The starting design is a nanobody (VHH) modelled against ribonuclease H from Marseillevirus, with its CDR loops spread over two target helices and a neighbouring strand and loop. The structures are computed, and every effect on binding reported here is likewise a calculation rather than a measurement.

Target sequence: MYQIYTDGSCLKNPGKGGYGVVITRNDEVLSTLSGHMAETTNNQAEAAACIVALSWLSEPTEVEICSDSKYVVDGITKWIGGWKKNGWRTANKKPVLNKEFWLELDRLNSKHKVTWTWVARSSHEFNVMADKLANDAAKEK

Starting nanobody sequence: QVQLQESGGGLVQPGGSLRLSCAASGTTLSLFDDGWYRQAPGKERELVASISSSGRTSYAESVEGRFTISRDNVKNTLYLQMNSLKPEDTAMYYCRDGYTQSWGQGTQVTVSS

Folding the sequences together gives this model.
Amino acid sequence: MYQIYTDGSCLKNPGKGGYGVVITRNDEVLSTLSGHMAETTNNQAEAAACIVALSWLSEPTEVEICSDSKYVVDGITKWIGGWKKNGWRTANKKPVLNKEFWLELDRLNSKHKVTWTWVARSSHEFNVMADKLANDAAKEK
Amino acid sequence: QVQLQESGGGLVQPGGSLRLSCAASGTTLSLFDDGWYRQAPGKERELVASISSSGRTSYAESVEGRFTISRDNVKNTLYLQMNSLKPEDTAMYYCRDGYTQSWGQGTQVTVSS
């Protein structure tokens, strides 16, 4: 079973950012992914990291995603069900932000058997590694 | 399966205009940085224009003021409006999707009298 650690970084919000992904199995790093985002937000970069992590899987897979973003974890596990039923509106009847990211994340989440785990920042060596990858990607160019 | 289909190239006189399109399927263009690149014979492929997920644009110095990148998120299509074309703009033009890091097949732009 894969355990994948994700992190998004944004130097200003909004502004230059990046994502980092550490793919592990049996507590060993199998692969890392990262990328620059020329203008993004903290929440978008966190969602992007999870999108990239899940898109790495070539076949339906059982996987754990470890993210330090309560926004992403709560959104995909708690809020998205309601949004799909009410036409993507908040409690205040305003459009849900970042809908395009949520649609792709939902699509990927439905393709795999995903366990979403919130982890505190810097609580695990692989989360620290993902953070460094995201920050380094954000500072490119 | 990701597909990026460029269109809109062709032969045009100096000073003329063309609009390139890149229709995407199997990916979502709005999530990451996307761009147009070009490659003339005997030269390296170079970035012409890019657009971020937030819509911030950037241009190569050689085309700034003449070219405009845009994206239609509903149609999942990337555009490049090219005005005041010059012979040195002659190249194969490629769309690149930042999400999948995929390339299109390219569309030829030829600027000649």
């Amino acid at each position: 079973m894969y355990q994948i650690y994700t992190d998004g970084s944004c130097l200003k919000n909004p502004g230059k950012g990046g994502y980092g992904v550490v793919i592990t199995r049996n507590d060993e790093v199998l692969s890392t992914l990262s990328g620059h985002m020329a203008e993004t937000t903290n929440n978008q970069a966190e969602a992007a990291a999870c999108i990239v992590a899940l898109s790495w899987l070539s076949e339906p897979t059982e996987v754990e995603i470890c993210s330090d973003s309560k926004y992403v974890v709560d959104g995909i596990t708690k809020w998205i069900g309601g949004w799909k039923k009410n036409g993507w509106r908040t409690a205040n009847k305003k459009p849900v932000l970042n809908k395009e990211f949520w649609l792709e994340l939902d699509r990927l989440n439905s393709k795999h058997k995903v366990t979403w785990t919130w982890v505190a920042r810097s609580s695990h060596e692989f989360n620290v590694m993902a953070d460094k990858l995201a920050n380094d990607a954000a500072k490119e160019k | 399966q990701v597909q990026l289909q460029e269109s809109g190239g062709g032969l045009v006189q100096p000073g003329g205009s063309l609009r390139l399109s890149c229709a995407a399927s199997g990916t979502t263009l709005s999530l990451f940085d996307d761009g147009w690149y070009r490659q003339a014979p005997g030269k390296e492929r170079e970035l012409v224009a890019s657009i971020s997920s937030s819509g911030r644009t950037s241009y190569a110095e050689s085309v700034e003021g003449r070219f405009t990148i845009s994206r239609d998120n509903v149609k999942n299509t990337l555009y490049l409006q090219m005005n005041s074309l010059k012979p040195e703009d002659t190249a194969m033009y490629y769309c690149r999707d930042g999400y999948t890091q995929s390339w299109g097949q390219g569309t030829q732009v030829t600027v000649s009298s």

Numbering runs sequentially along each chain, without an antibody scheme. In the nanobody, L31 and F32 of CDR1 and Y99 of CDR3 lie against the helices. D33 meets the target's M37 and A38, while S52, S54 and R56 of CDR2 gather around the target's E39. Each step makes replacements in the nanobody and is compared with the parent, the best design so far.

The first step is D33S/S54L. D33 hydrogen-bonds to the backbone of target A38, and S54 to target E39. Computed scoring places the pair below the parent. L54 spreads over target E39, T40 and T41, but S33 only grazes A38, so the lost hydrogen bonds may outweigh the added packing.

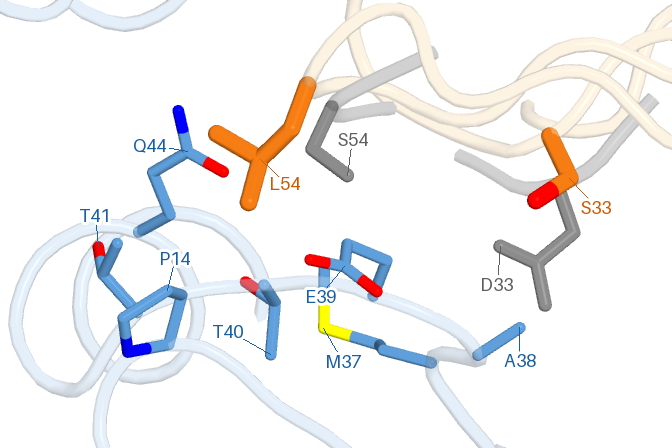
D33S/S54L beside target A38, E39, T40 and T41, with old side chains gray, new ones orange and target residues blue. Each close-up shows one of several predicted models, with close polar atoms joined by dashes; the text follows the consensus of the predictions, so the two can differ.

L31Y/R56Y replaces a leucine lying against target E100, F101 and E104 and an arginine resting on target E39. Swapping in the tyrosines is predicted to leave a far weaker binder. No reliable pose emerges, so contacts cannot show whether either ring is too bulky.

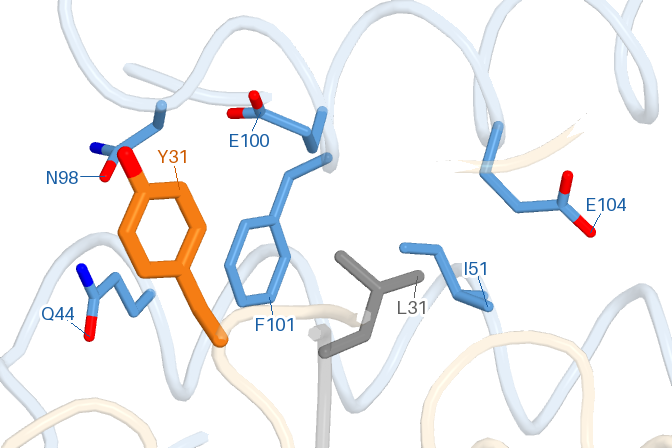
L31Y near target E100, F101 and E104.

S52N/R56S changes two CDR2 residues that both touch target E39. Here predicted binding falls sharply. N52 scarcely reaches the glutamate, S56 makes no lasting contact, and the nanobody's S54 loses its hydrogen bond too. The three residues probably hold E39 cooperatively.

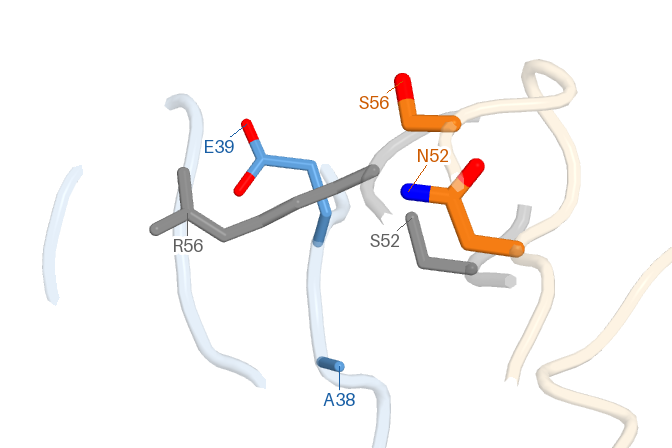
S52N/R56S beside target A38 and E39.

D33P/R56K alters the aspartate bonded to target A38 and the arginine on target E39. The calculation ranks this variant far below the parent. The pose shifts, and although K56 forms a salt bridge with E39, P33 only brushes the target. Keeping a positive charge apparently cannot make up for a proline that lacks aspartate's hydrogen-bonding side chain.

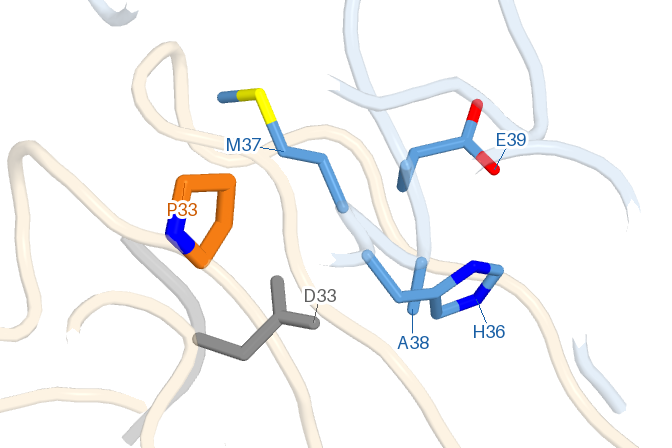
D33P against target H36, M37, A38 and E39.

D33W/R56N revisits the same contacts with target A38 and E39. The exchange is expected to give a much weaker binder. The model finds no dependable arrangement. A large indole may fit poorly where the aspartate sat, though the loss of arginine could also contribute.

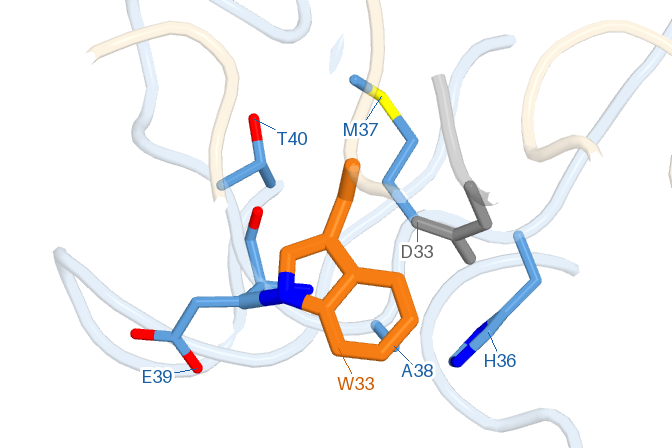
D33W near target M37, A38 and E39.

In D33G/S54T, the outgoing residues supply hydrogen bonds to target A38 and E39. This lowers predicted binding. The nanobody settles differently, with G33 out of steady contact and T54 just touching target Q44. Losing both bonds plausibly loosens its hold on the loop.

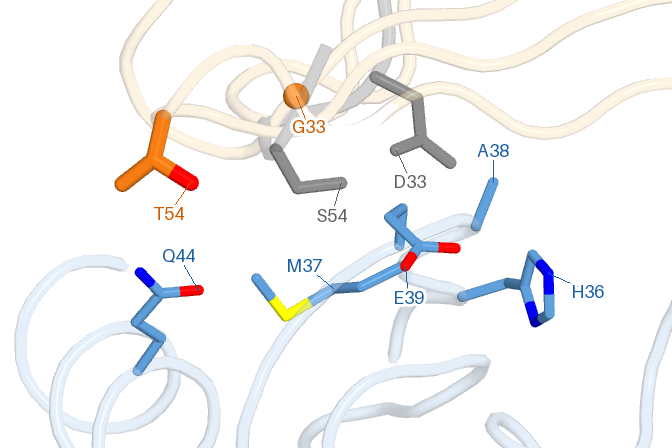
D33G/S54T with target A38, E39 and Q44.

D33E/S52Y lengthens the acid facing target A38 and enlarges the serine against target E39. Scoring puts the modelled complex behind the parent. Y52 covers A38 and E39, but E33 makes only glancing contact and the nanobody's S54 loses its bond to E39. Side-chain length may matter at position 33, beyond charge alone.

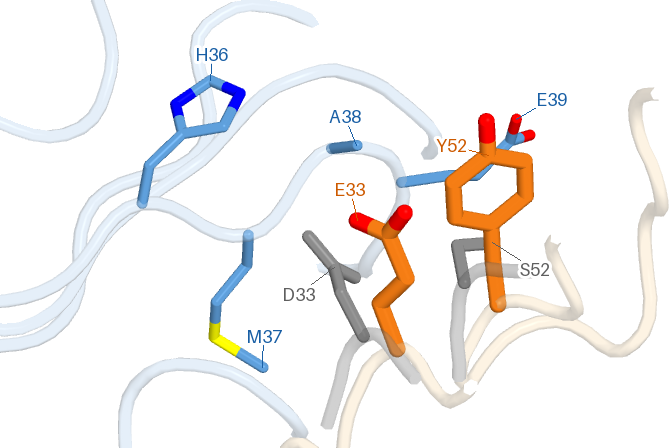
D33E/S52Y beside target M37, A38 and E39.

The next step, F32G/S53V, replaces the ring seated among target Y19, A48, I51 and V52, along with a serine lightly touching target E39, Q44 and F101. The result is predicted to be a far weaker binder. No convincing pose is found. Glycine would leave the hydrophobic patch uncovered, a likely cost that cannot be separated from the valine's effect.

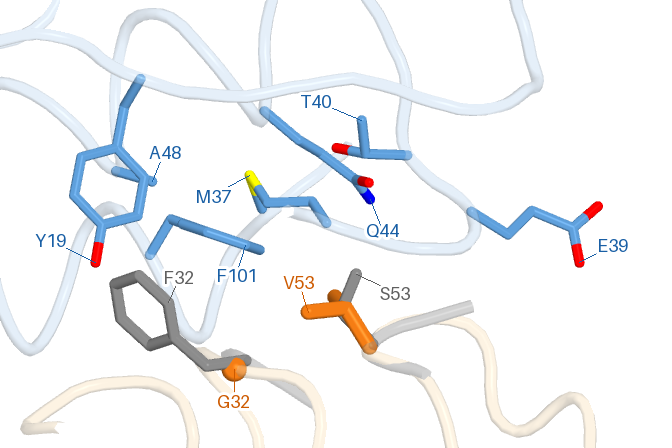
F32G/S53V among target Y19, E39, Q44, A48 and F101.

L31P/S52Y changes the leucine on target E100, F101 and E104 and the serine on target E39. Here computed binding drops steeply, and the nanobody has no trustworthy placement. Since Y52 allowed a pose alongside E33, suspicion falls on proline, which could distort CDR1.

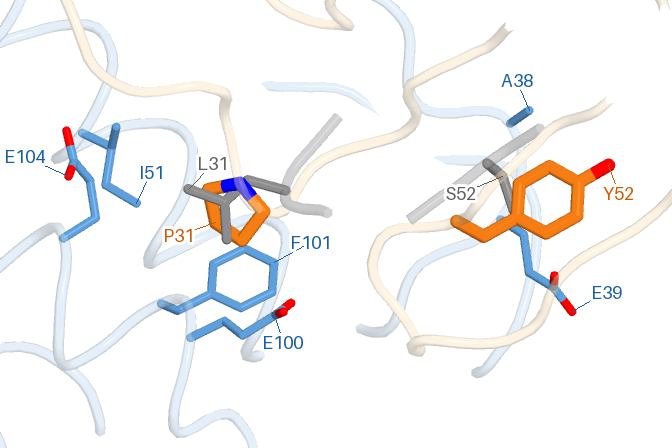
L31P/S52Y near target E39, E100, F101 and E104.

L31V/Y99R shortens that leucine and replaces the tyrosine that lies on target I51, S55 and E104 and hydrogen-bonds to E104. The prediction places the pair below the parent. V31 no longer reaches target E100. R99 gains a salt bridge with E104 and a hydrogen bond to S55, but gives up the ring's packing and approaches target R107, whose like charge may offset those gains.

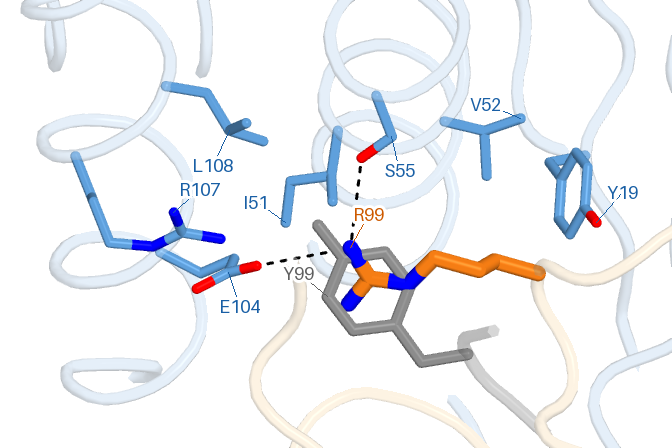
Y99R with target I51, S55, E104 and R107.

F32V/S54N alters the ring on the target's hydrophobic patch and the serine bonded to target E39. Swapping these in should, by calculation, leave a much weaker binder. V32 barely reaches target V52, N54 touches E39 without a hydrogen bond, and the nanobody's Y99 loses target E104. Valine is hydrophobic but seems too small for this site.

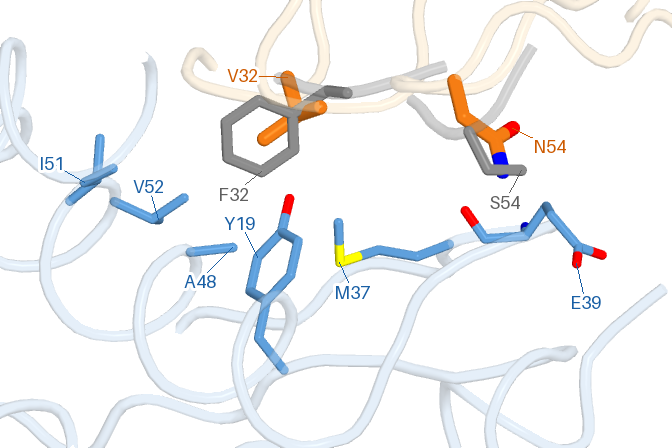
F32V/S54N beside target Y19, E39, A48, I51 and V52.

T28V/S30N concerns the edge of CDR1, where T28 grazes target E104 and S30 has no stable partner. This raises predicted binding, and the variant becomes the parent. V28 remains marginal, while N30 now rests against target E100. That added contact may help, although neither replacement is tested alone.

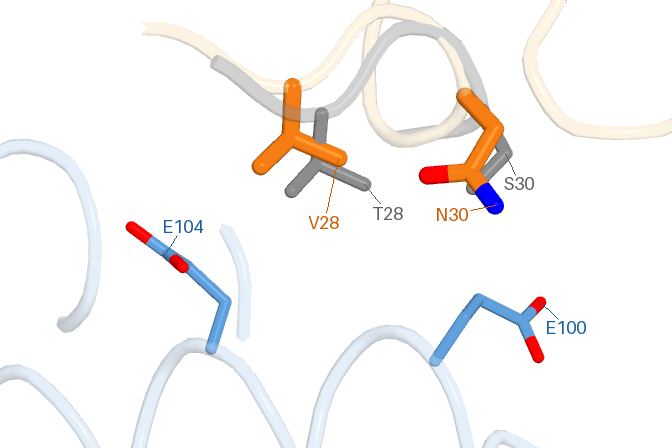
T28V/S30N near target E100 and E104.

On this parent, D33R/S52P replaces the aspartate on target M37 and A38 and the serine on target E39. Computed scoring puts it far lower, with no credible pose. A long, positive side chain is unlikely to reproduce the aspartate's bond, and proline may also strain CDR2.

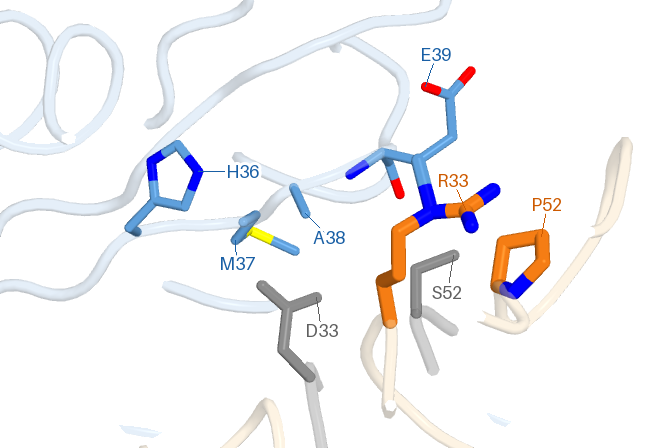
D33R/S52P near target M37, A38 and E39.

D33S/S53F pairs a replacement of the same aspartate with one of the serine that skims target E39, Q44 and F101. The expected result is a far weaker binder. No pose can be assigned with confidence. S33 permitted one in the first step, so crowding by F53 may be an additional problem.

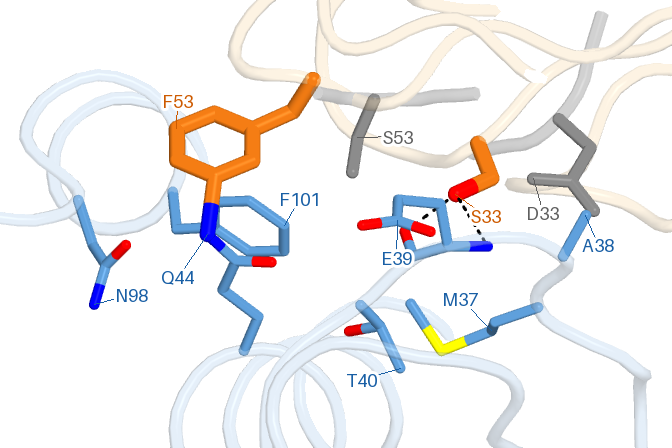
D33S/S53F with target A38, E39, Q44 and F101.

N30S/S54L restores serine in place of the asparagine on target E100 and replaces the serine bonded to target E39. Here predicted binding rises, and this variant is carried forward. S30 makes only light contact, but L54 covers target E39, T40, T41 and Q44, and the nanobody's S53 gains a hydrogen bond to Q44. Broader packing is the likely benefit, which suggests that D33S was the liability in the first step.

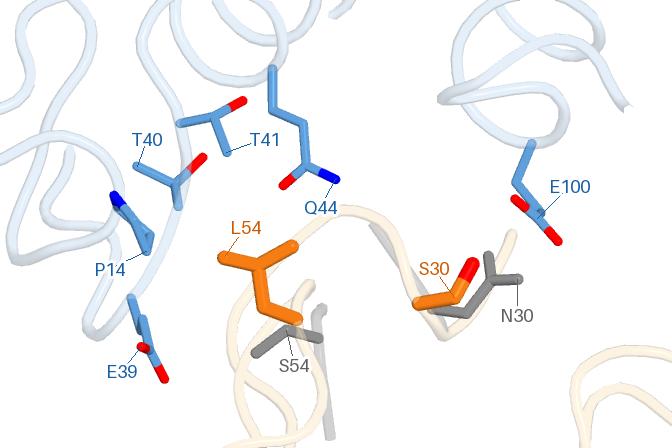
N30S/S54L beside target E39, T40, T41, Q44 and E100.

D33I/L54H replaces the aspartate bonded to target A38 and the new leucine on target E39, T40, T41 and Q44. The calculation ranks it far below the parent. With no reliable pose, the cause is uncertain, but isoleucine's side chain cannot hydrogen-bond, and histidine may pack less well than leucine.

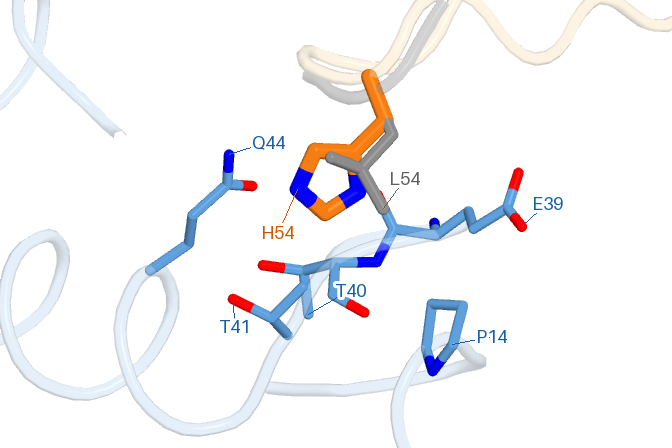
L54H, laid onto the parent's pose, with target E39, T40, T41 and Q44.

L31P/S53F changes the leucine on target E100, F101 and E104 and the serine now hydrogen-bonded to target Q44 and the E39 backbone. The swap is predicted to leave a much weaker binder. The model again cannot place the nanobody, as with both earlier variants carrying one of these replacements. Phenylalanine would forfeit the serine's hydroxyl, and proline the leucine's reach.

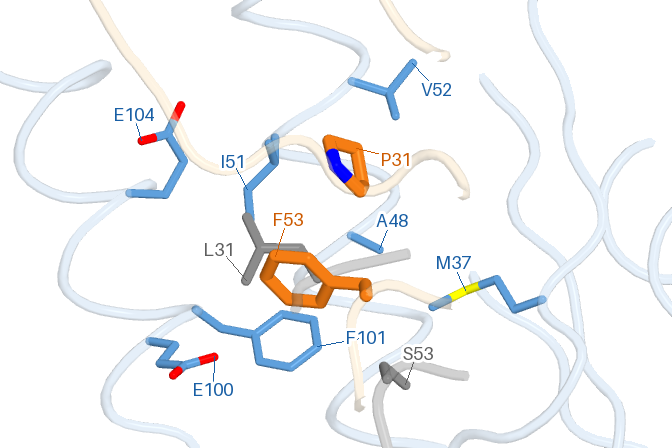
L31P/S53F near target M37, E100, F101 and E104.

The best design overall comes from N30S/S54L and differs from the start only by T28V/S54L. Its modelled interface is confident, and its predicted binding is far better than that of the starting nanobody.

Final nanobody sequence: QVQLQESGGGLVQPGGSLRLSCAASGTVLSLFDDGWYRQAPGKERELVASISSLGRTSYAESVEGRFTISRDNVKNTLYLQMNSLKPEDTAMYYCRDGYTQSWGQGTQVTVSS

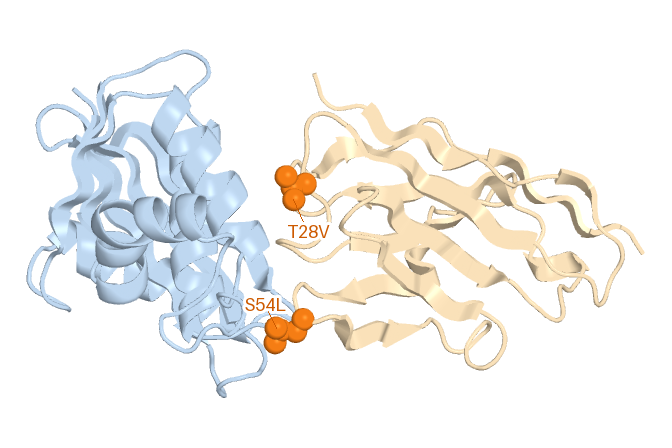
The final complex, with the target pale blue, the nanobody pale orange and the side chains that differ from the start as orange spheres.

Because every step pairs two replacements, individual preferences remain inferences. Against the target's helices, the predictions favor leucine at nanobody position 31, a large hydrophobic ring at 32 to cover target Y19, A48 and V52, and tyrosine at 99 to combine packing with a hydrogen bond to target E104. Along the target's loop, they favor aspartate at 33, whose short side chain reaches the A38 backbone; every variant without it fares worse. In CDR2 they favor small serines at 52 and 53, the latter bonding to target E39 and Q44, leucine at 54 for broad packing, and arginine at 56, which forms a salt bridge with E39 in the final model. Peripheral positions 28 and 30 appear more tolerant. The predictions argue against shrinking the side chain at 32, adding bulk at 52 or 53, placing proline at 31, 33 or 52, and bringing a positive charge close to target R107.